# Engineering a Nanobody Against a Brassica TF-B3 Domain-Containing Protein

The target is a TF-B3 domain-containing protein from Brassica, possibly a single domain of it.

Target sequence: MSSFSFDYCFLAEVTASNLNEDKLYLPVGATSSTPLHKQCQETILVNKEGNLWNVSLRFSESGGKYYITRGWRKFCLDNRCEIGDLFVFNVVGDEKTTPLMCVCPERKECSEIIMLSLH

Starting nanobody, numbered sequentially: EVQLLESGGGEVQPGGSLRLSCAASGFTIGSYLMSWYRQAPGKQREWVSTINTDGGTAYAESVKGRFTISRDNAKNTLYLQMSSLRAEDTAVYYCAKIEYRFSPSGPISVRIYWGQGTLVTVKP

The two are predicted to dock like this:
């Protein structure tokens, strides 16, 4: 049986705007090595405990970026986020697959993880 | 060695039902996130459903209420019960093992292991 993965790590900040809009924009680099369809897609956020949050992945034509919605605010509430909190996102997938997103609160160790993943 | 073997695909009429199976070997299925994905011709492989180690489940909106993910730890097998099937459910369905590790001092790593796929065709 085959296995495959690649990833892109980035930091996401909890802001008043993204909580109010229920939208978290992804940096362009997070989707540049994973060709995503511009149609609305669904995926999950997974934290270190294995808890799951449904999110929609959408493309903003005006902004030229993908964003997650319809689950970002709930994720933040369930994780007791405060404005200014940071999360490490690990976007995992391949060329033909809607990405999986693994998410953990930013720590010194999580910042180190981002640096190692940039290989 | 991780192996995932899907079965149970086939042709079915609209409104029909199928149960997909994914026999796993080389690991204990209950110890990992397990998912179903599907890929229709000309489209990305899209997420369908996930079951976590505690038995918690999540479903894509397009299948919620029609599909049920489950597992049988004694048989080391993942299932997808599909009902009220529609033409848009026609796809190759893939079982996936999601292996991730979090470490306070090391990198987060994620590996996805794919099965070979089983074809589901919903015909008039």
């Amino acid at each position: 049986m085959s296995s495959f993965s690649f990833d892109y790590c980035f930091l996401a900040e909890v802001t008043a705007s993204n909580l109010n809009e229920d939208k978290l924009y992804l940096p362009v680099g997070a989707t540049s090595s994973t060709p995503l369809h511009k149609q609305c897609q669904e995926t999950i956020l997974v934290n270190k405990e294995g808890n799951l949050w449904n999110v929609s992945l959408r493309f903003s034509e005006s902004g030229g970026k993908y964003y997650i919605t319809r689950g970002w605010r709930k994720f933040c509430l369930d994780n007791r986020c405060e404005i200014g909190d940071l999360f490490v996102f690990n976007v995992v997938g391949d060329e033909k697959t809607t990405p999986l997103m693994c998410v953990c609160p930013e720590r010194k160790e999580c910042s180190e993880i981002i640096m190692l993943s940039l290989h | 060695e991780v192996q995932l073997l899907e079965s149970g695909g086939g042709e079915v009429q609209p409104g029909g039902s199928l149960r997909l199976s994914c026999a796993a070997s080389g690991f204990t299925i209950g110890s990992y996130l397990m998912s179903w994905y599907r890929q229709a011709p000309g489209k990305q492989r899209e997420w369908v459903s996930t079951i976590n180690t505690d038995g918690g489940t999540a479903y894509a909106e397009s299948v919620k209420g029609r599909f049920t993910i489950s597992r049988d730890n004694a048989k080391n097998t993942l299932y997808l019960q599909m009902s009220s099937l529609r033409a848009e459910d026609t796809a190759v369905y893939y079982c996936a093992k999601i292996e991730y590790r979090f470490s306070p001092s090391g990198p987060i790593s994620v590996r996805i292991y794919w099965g070979q796929g089983t074809l589901v065709t919903v015909k008039p």

All structures and binding effects described here are computed predictions, not measurements.

## Round 1

The mutant p.Thr50Trp/p.Pro104His is predicted to be strongly affinity-reducing. In the starting nanobody, which remains the parent sequence, Thr50 of CDR2 rests against target Ile44 and Leu52, and Pro104 of CDR3 against target Glu109. The mutant has no reliable binding pose. Tryptophan may be too large for the space threonine occupies, although neither mutation is tested alone.

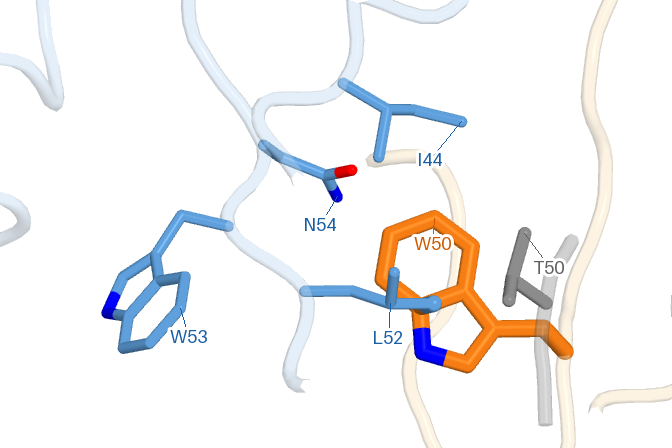
The p.Thr50Trp site with target Ile44, Leu52 and Asn54, showing the old side chain in gray, the new in orange and the target in blue. Throughout, dashed lines are the polar contacts of just the one model drawn; only those that persist from model to model count as bonds in the text.

## Round 2

With p.Gly56Ile/p.Tyr59Thr/p.Ser105Asn/p.Val110Phe, affinity is expected to stay about the same. CDR2 position 59 keeps its hydrogen bond to target Asn54, which uses the nanobody's backbone. In CDR3, Phe110 reaches beyond target Val92 to Val46, Leu100 and Cys102, but loses valine's backbone hydrogen bond to target Ser5. Gains and losses may cancel, and the parent sequence is retained.

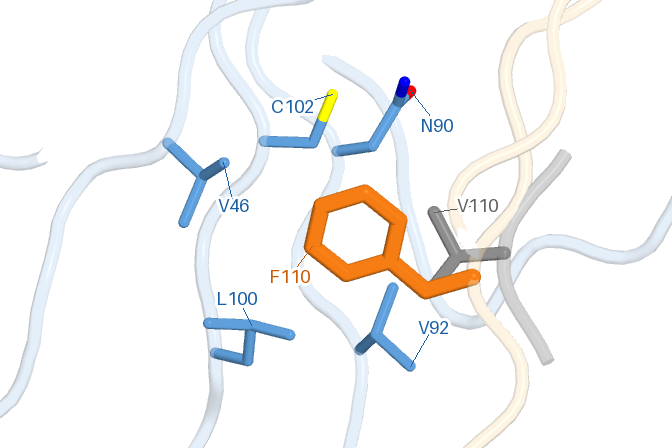
The p.Val110Phe site with target Val46, Val92, Leu100 and Cys102.

## Round 3

The computed effect of p.Leu33Trp/p.Tyr59Thr on binding is highly unfavorable. Leu33 of CDR1 makes a hydrophobic contact with target Val46, whereas the mutant cannot be placed with confidence and is discarded. Because Thr59 is tolerated in round 2, the bulky Trp33 is the likelier cause.

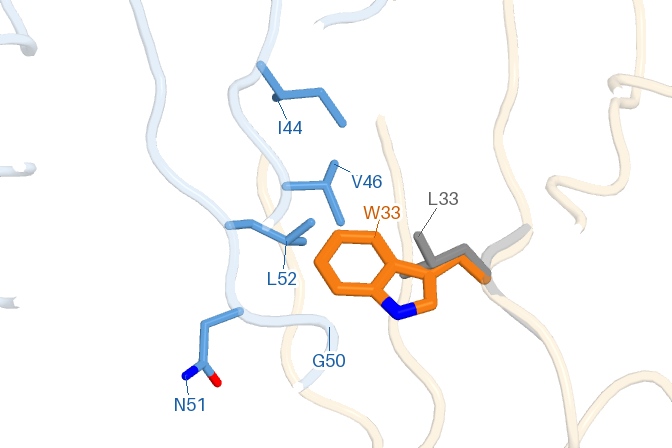
The p.Leu33Trp site, overlaid on the parent pose, with target Ile44, Val46 and Leu52.

## Round 4

The mutant p.Leu33Tyr/p.Gly106Val is modelled as strongly affinity-reducing. It yields no convincing complex and is dropped. Gly106 of CDR3 only grazes target Ile113, though replacing glycine can restrict a loop. Together with round 3, the result suggests that an aromatic ring at position 33 fits poorly beside target Val46.

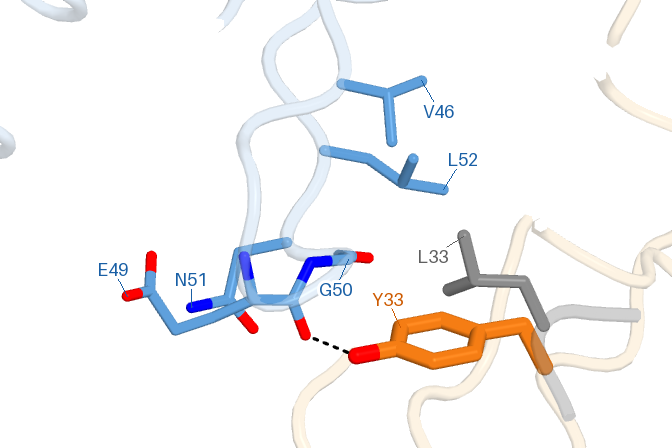
The p.Leu33Tyr site with target Val46, Gly50 and Leu52.

## Round 5

Given p.Thr57Asp/p.Phe102Tyr/p.Gly106Leu/p.Arg111Lys, predicted affinity is essentially unchanged. In CDR3, Phe102 lies against target Asn47, Lys48, Cys102 and Cys104, while Tyr102 meets target Cys110 instead. The nanobody's Tyr100 gains hydrogen bonds to the backbone of target Asn47 and Lys48, perhaps compensating. The other mutated positions remain peripheral, and the parent sequence stands.

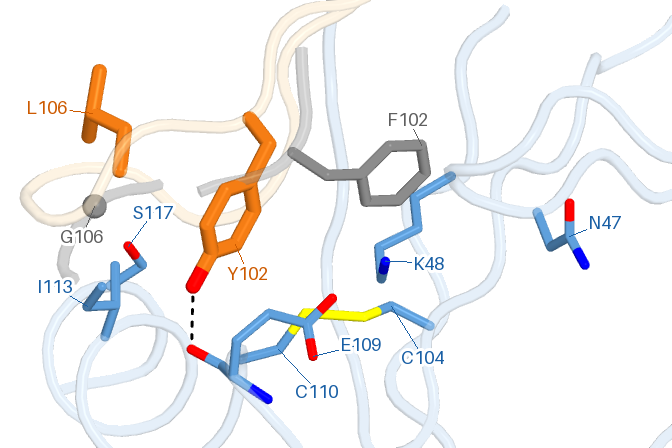
The p.Phe102Tyr/p.Gly106Leu sites with target Lys48, Cys104, Cys110 and Ile113.

## Round 6

The predicted effect of p.Ile98Leu/p.Pro104Gly/p.Val110Pro/p.Arg111Lys on binding is favorable, and this CDR3 mutant becomes the parent sequence. Leu98 preserves the contact with target Leu100, while Gly104 lets go of target Glu109. Pro110 loses the backbone hydrogen bond to target Ser5 but touches target Asn90 as well as Val92. Lys111 settles against target Ser5, and the nanobody's Trp114 gains contact with target Phe4.

Proline restricts a backbone and glycine frees it, so redistributing stiffness may help the loop fit. No single mutation can be credited.

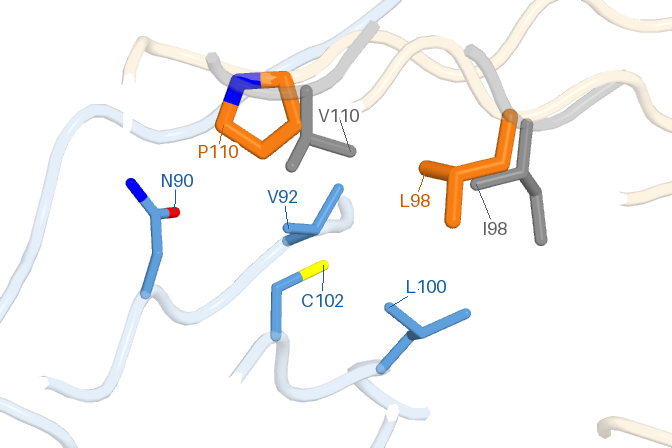
The p.Ile98Leu/p.Val110Pro sites with target Asn90, Val92, Leu100 and Cys102.

## Round 7

For p.Leu33Trp/p.Ser109Asn, the predicted classification is strongly affinity-reducing. In the parent sequence, which is kept, Leu33 meets target Val46 and Ser109 of CDR3 hydrogen-bonds to target Asp7. The mutant has no dependable pose. Disturbing that bond may contribute, but crowding at position 33 would also account for rounds 3 and 4.

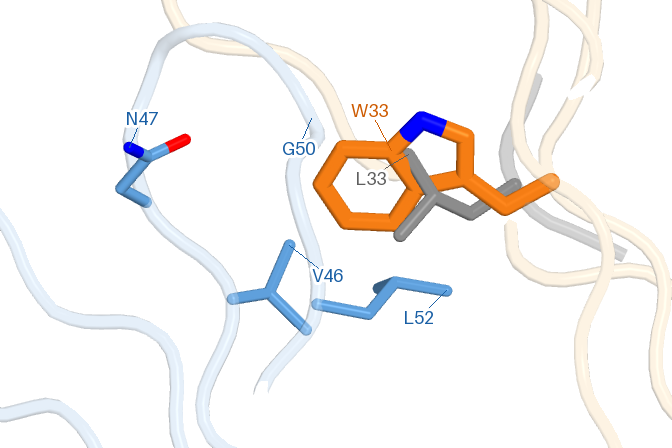
The p.Leu33Trp site with target Val46, Asn47, Gly50 and Leu52.

## Round 8

With p.Ser105Asp/p.Ile112Leu, affinity is expected to increase, and both CDR3 mutations are carried forward. Position 112 keeps its main-chain hydrogen bond with target Phe4, but its packing moves from target Val92 to Phe4 itself. The nanobody's Pro110 also gains target Cys102.

Leucine branches farther from the backbone than isoleucine and may fit better against the aromatic residue. Ser105 only brushes target Cys110 and Asp105 has no lasting contact, so Leu112 offers the more direct explanation, though it is not isolated.

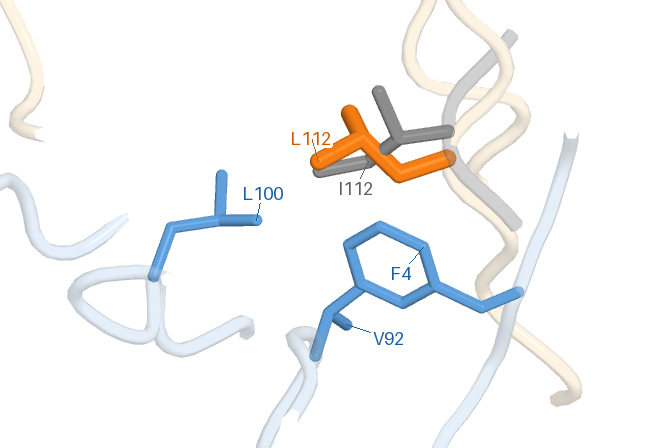
The p.Ile112Leu site with target Phe4, Val92 and Leu100.

## Round 9

The modelled effect of p.Gly56Gln/p.Tyr100Arg/p.Phe102Glu/p.Leu112Val on binding is highly unfavorable. In the parent sequence, Tyr100 covers target Val46, Asn47, Lys48 and Cys102, and Phe102 covers target Lys48, Cys104 and Cys110. Their charged replacements lose nearly all of this, plausibly because the surface suits broad rings. Val112 loses target Phe4, and the nanobody shifts. Despite a new hydrogen bond from Gln56 to the backbone of target Leu52, the mutant is rejected.

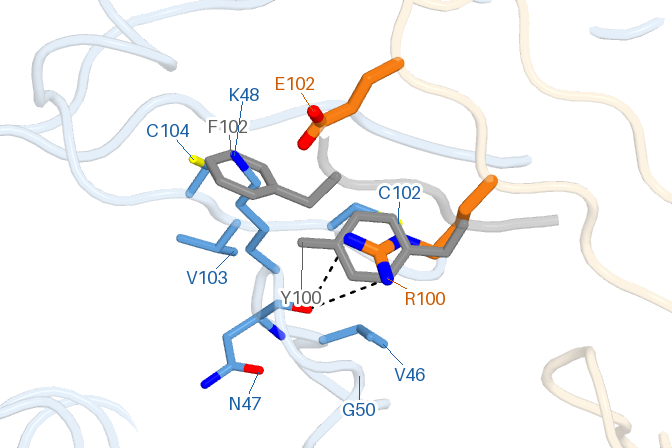
The p.Tyr100Arg/p.Phe102Glu sites with target Val46, Lys48, Cys102 and Cys104.

## Round 10

The mutant p.Leu98Glu/p.Ile108Asn/p.Ser109Arg/p.Leu112His is computed to be strongly affinity-reducing. It finds no credible pose and is set aside. Positions 108 and 109 lie at the interface margin, whereas Leu98 and Leu112 meet target Leu100 and Phe4, respectively. Burying charged or polar groups against these hydrophobic partners probably costs hydration without supplying bonds in return.

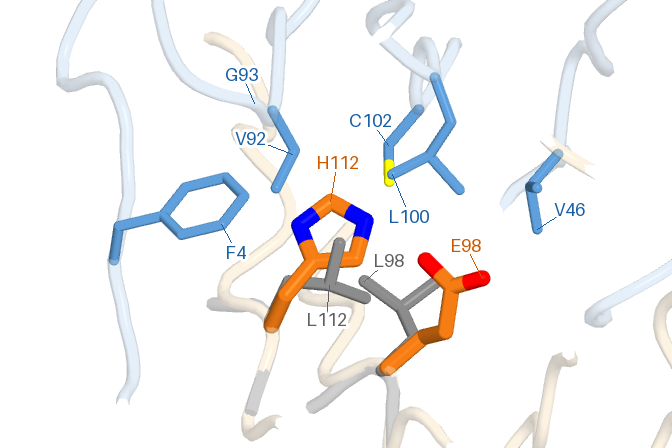
The p.Leu98Glu/p.Leu112His sites, overlaid on the parent pose, with target Phe4, Val92 and Leu100.

## Round 11

Following p.Thr50Met/p.Tyr100Val, affinity is expected to fall sharply. Met50 keeps target Leu52 but loses Ile44, and the nanobody's framework Trp47 loses target Glu42 and Thr43. Of tyrosine's broad footprint, Val100 retains only a glancing contact with target Cys102, presumably because it is too short. Both regions suffer, and the parent sequence is retained.

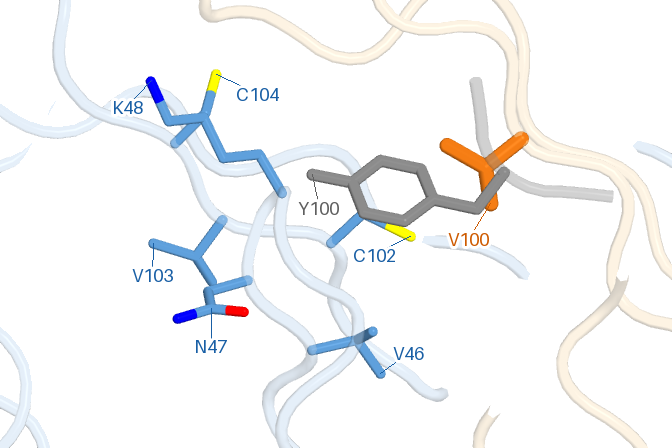
The p.Tyr100Val site with target Val46, Asn47, Lys48 and Cys102.

## Round 12

The predicted effect of p.Thr50Leu/p.Leu112Phe on binding is highly unfavorable. No trustworthy complex emerges, and neither mutation is kept. Both add hydrophobic bulk, at position 50 beside target Ile44 and Leu52 and at position 112 beside target Phe4. Shape may therefore matter more than hydrophobicity at one or both sites.

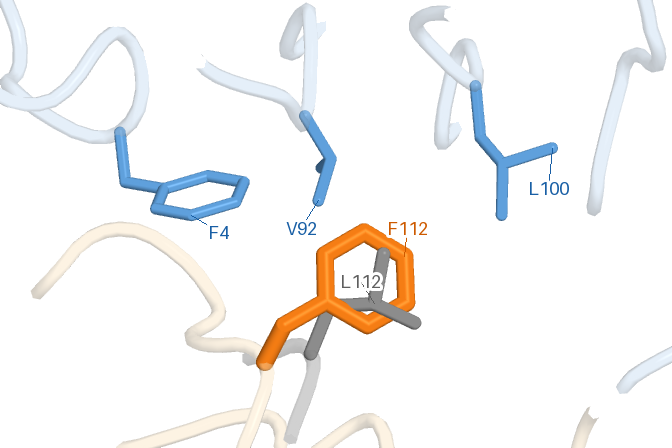
The p.Leu112Phe site with target Phe4, Val92 and Leu100.

## Round 13

For p.Gly104Pro/p.Asp105Ser/p.Pro107Gly/p.Leu112Glu, the computed classification is strongly affinity-reducing. Positions 104 and 105 revert to their starting residues with little change in contact. Gly107 gives up proline's packing against target Ile113, and Glu112 loses target Phe4 altogether. The pose moves, separating the nanobody's Leu98 from target Leu100. A charge at a hydrophobic site and a looser loop may both contribute, and the mutant is discarded.

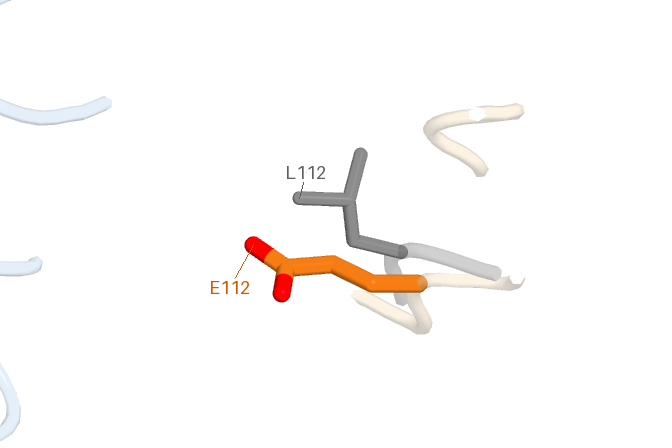
The p.Leu112Glu site, with the parent nanobody overlaid on the new pose and no target residue near enough to draw.

## Round 14

With p.Leu98Phe/p.Ser109Gln, affinity is predicted to decrease, so the parent sequence stays. Phe98 extends from target Leu100 to Val92 and Cys102, while position 109 remains marginal. However, the nanobody's Lys111 and Tyr113 lose target Ser5 and Ser3, respectively. The larger ring may gain local packing at the cost of displacing the end of CDR3.

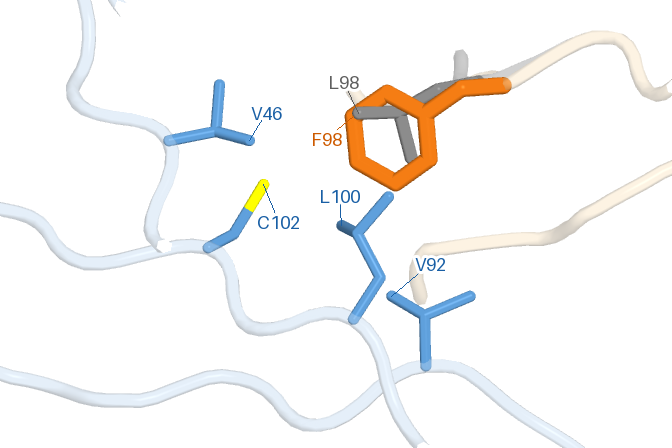
The p.Leu98Phe site with target Val92, Leu100 and Cys102.

## Round 15

The computed effect of p.Tyr100Asp/p.Ile108Ser on binding is highly unfavorable. The mutant cannot be positioned reliably and is dropped. Ile108 only skims target Asn90 and Ile113, so the likelier cause is removal of the Tyr100 ring from the patch around target Val46 and Cys102, consistent with rounds 9 and 11.

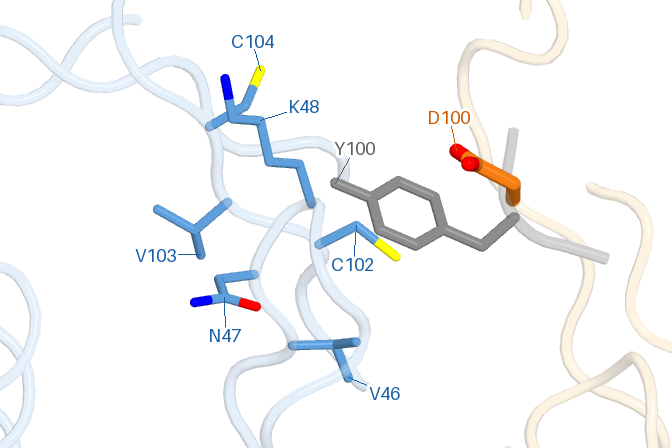
The p.Tyr100Asp site, overlaid on the parent pose, with target Val46, Asn47, Lys48 and Cys102.

## Round 16

The mutant p.Gly104Tyr/p.Lys111Leu is predicted to be affinity-reducing and is not adopted. Tyr104 finds no stable partner, and Leu111 meets target Ser5 as lysine does. The losses lie elsewhere: the nanobody's Tyr100 leaves target Asn47 and Lys48, and its Phe102 leaves target Cys104. An indirect change in loop shape is a plausible cause.

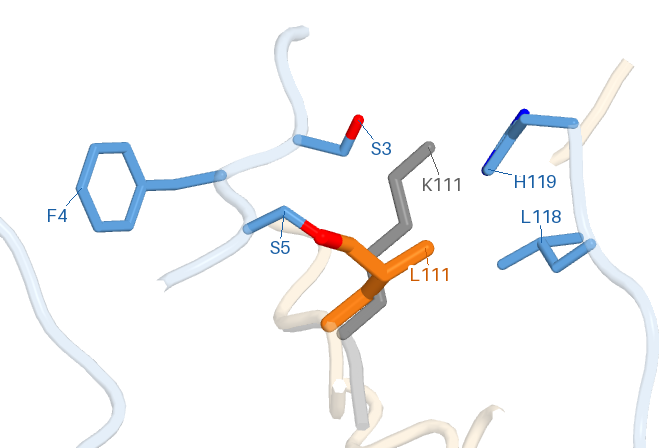
The p.Lys111Leu site with target Ser3, Phe4 and Ser5.

## Round 17

Given p.Leu33Trp/p.Phe102Trp/p.Gly104Asn/p.Pro107Trp, affinity is expected to drop steeply. The mutant has no well-defined pose and is rejected. Tryptophans replace residues that meet target Val46, the patch around target Cys104, and target Ile113. Any could cause crowding, although Trp33 also accompanies the large losses in rounds 3 and 7.

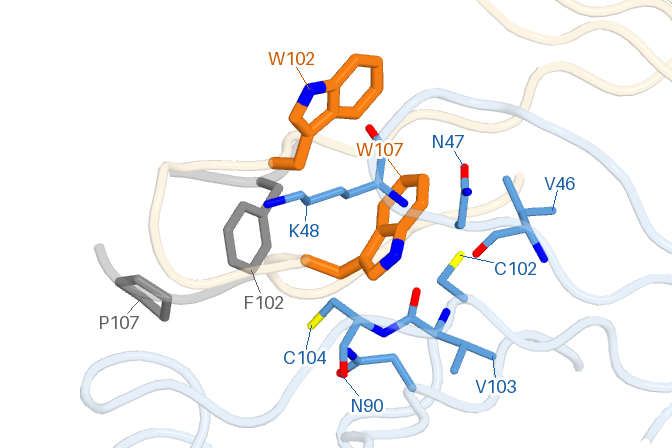
The p.Phe102Trp/p.Pro107Trp sites, overlaid on the parent pose, with target Lys48, Asn90, Cys102 and Cys104.

## The resulting design

The best design is the round 8 mutant: EVQLLESGGGEVQPGGSLRLSCAASGFTIGSYLMSWYRQAPGKQREWVSTINTDGGTAYAESVKGRFTISRDNAKNTLYLQMSSLRAEDTAVYYCAKLEYRFSGDGPISPKLYWGQGTLVTVKP

It carries p.Ile98Leu/p.Pro104Gly/p.Ser105Asp/p.Val110Pro/p.Arg111Lys/p.Ile112Leu, all in CDR3. Its predicted binding is far better than that of the starting nanobody, with moderate confidence in the modelled interface.

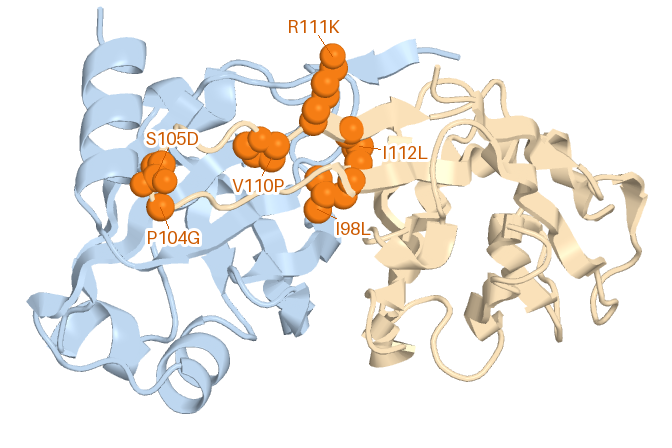
The final complex, with the target in pale blue, the nanobody in pale orange and the mutated side chains as orange spheres.

## What the target wants from a binder

Because every round combines mutations, preferences at individual positions are inferences. In CDR3, the predictions favor leucine at 98 against target Leu100, and aromatic rings at 100 and 102 over the surface bearing target Val46, Lys48, Cys102 and Cys104. They also favor a flexible Gly104, Pro107 beside target Ile113, and Pro110 beside target Asn90 and Val92. Nanobody residues 111 to 114 run along target Ser2 to Ser5, with Leu112 supplying both backbone pairing and packing at target Phe4.

Outside CDR3, the predictions favor modest side chains: Leu33 against target Val46, and Thr50 against target Ile44 and Leu52. The framework also carries the interface, although no round mutates it. Its Arg45 pairs with the backbone of target Lys96 and Thr98, and its Trp47 covers target Glu42 to Ile44 and Asn54.

The predictions disfavor aromatic residues at nanobody position 33, larger residues at 50, small or charged replacements at 100, and charge at 98, 102 or 112. Even the hydrophobic sites at 98 and 112 appear to prefer leucine's fit to phenylalanine's bulk.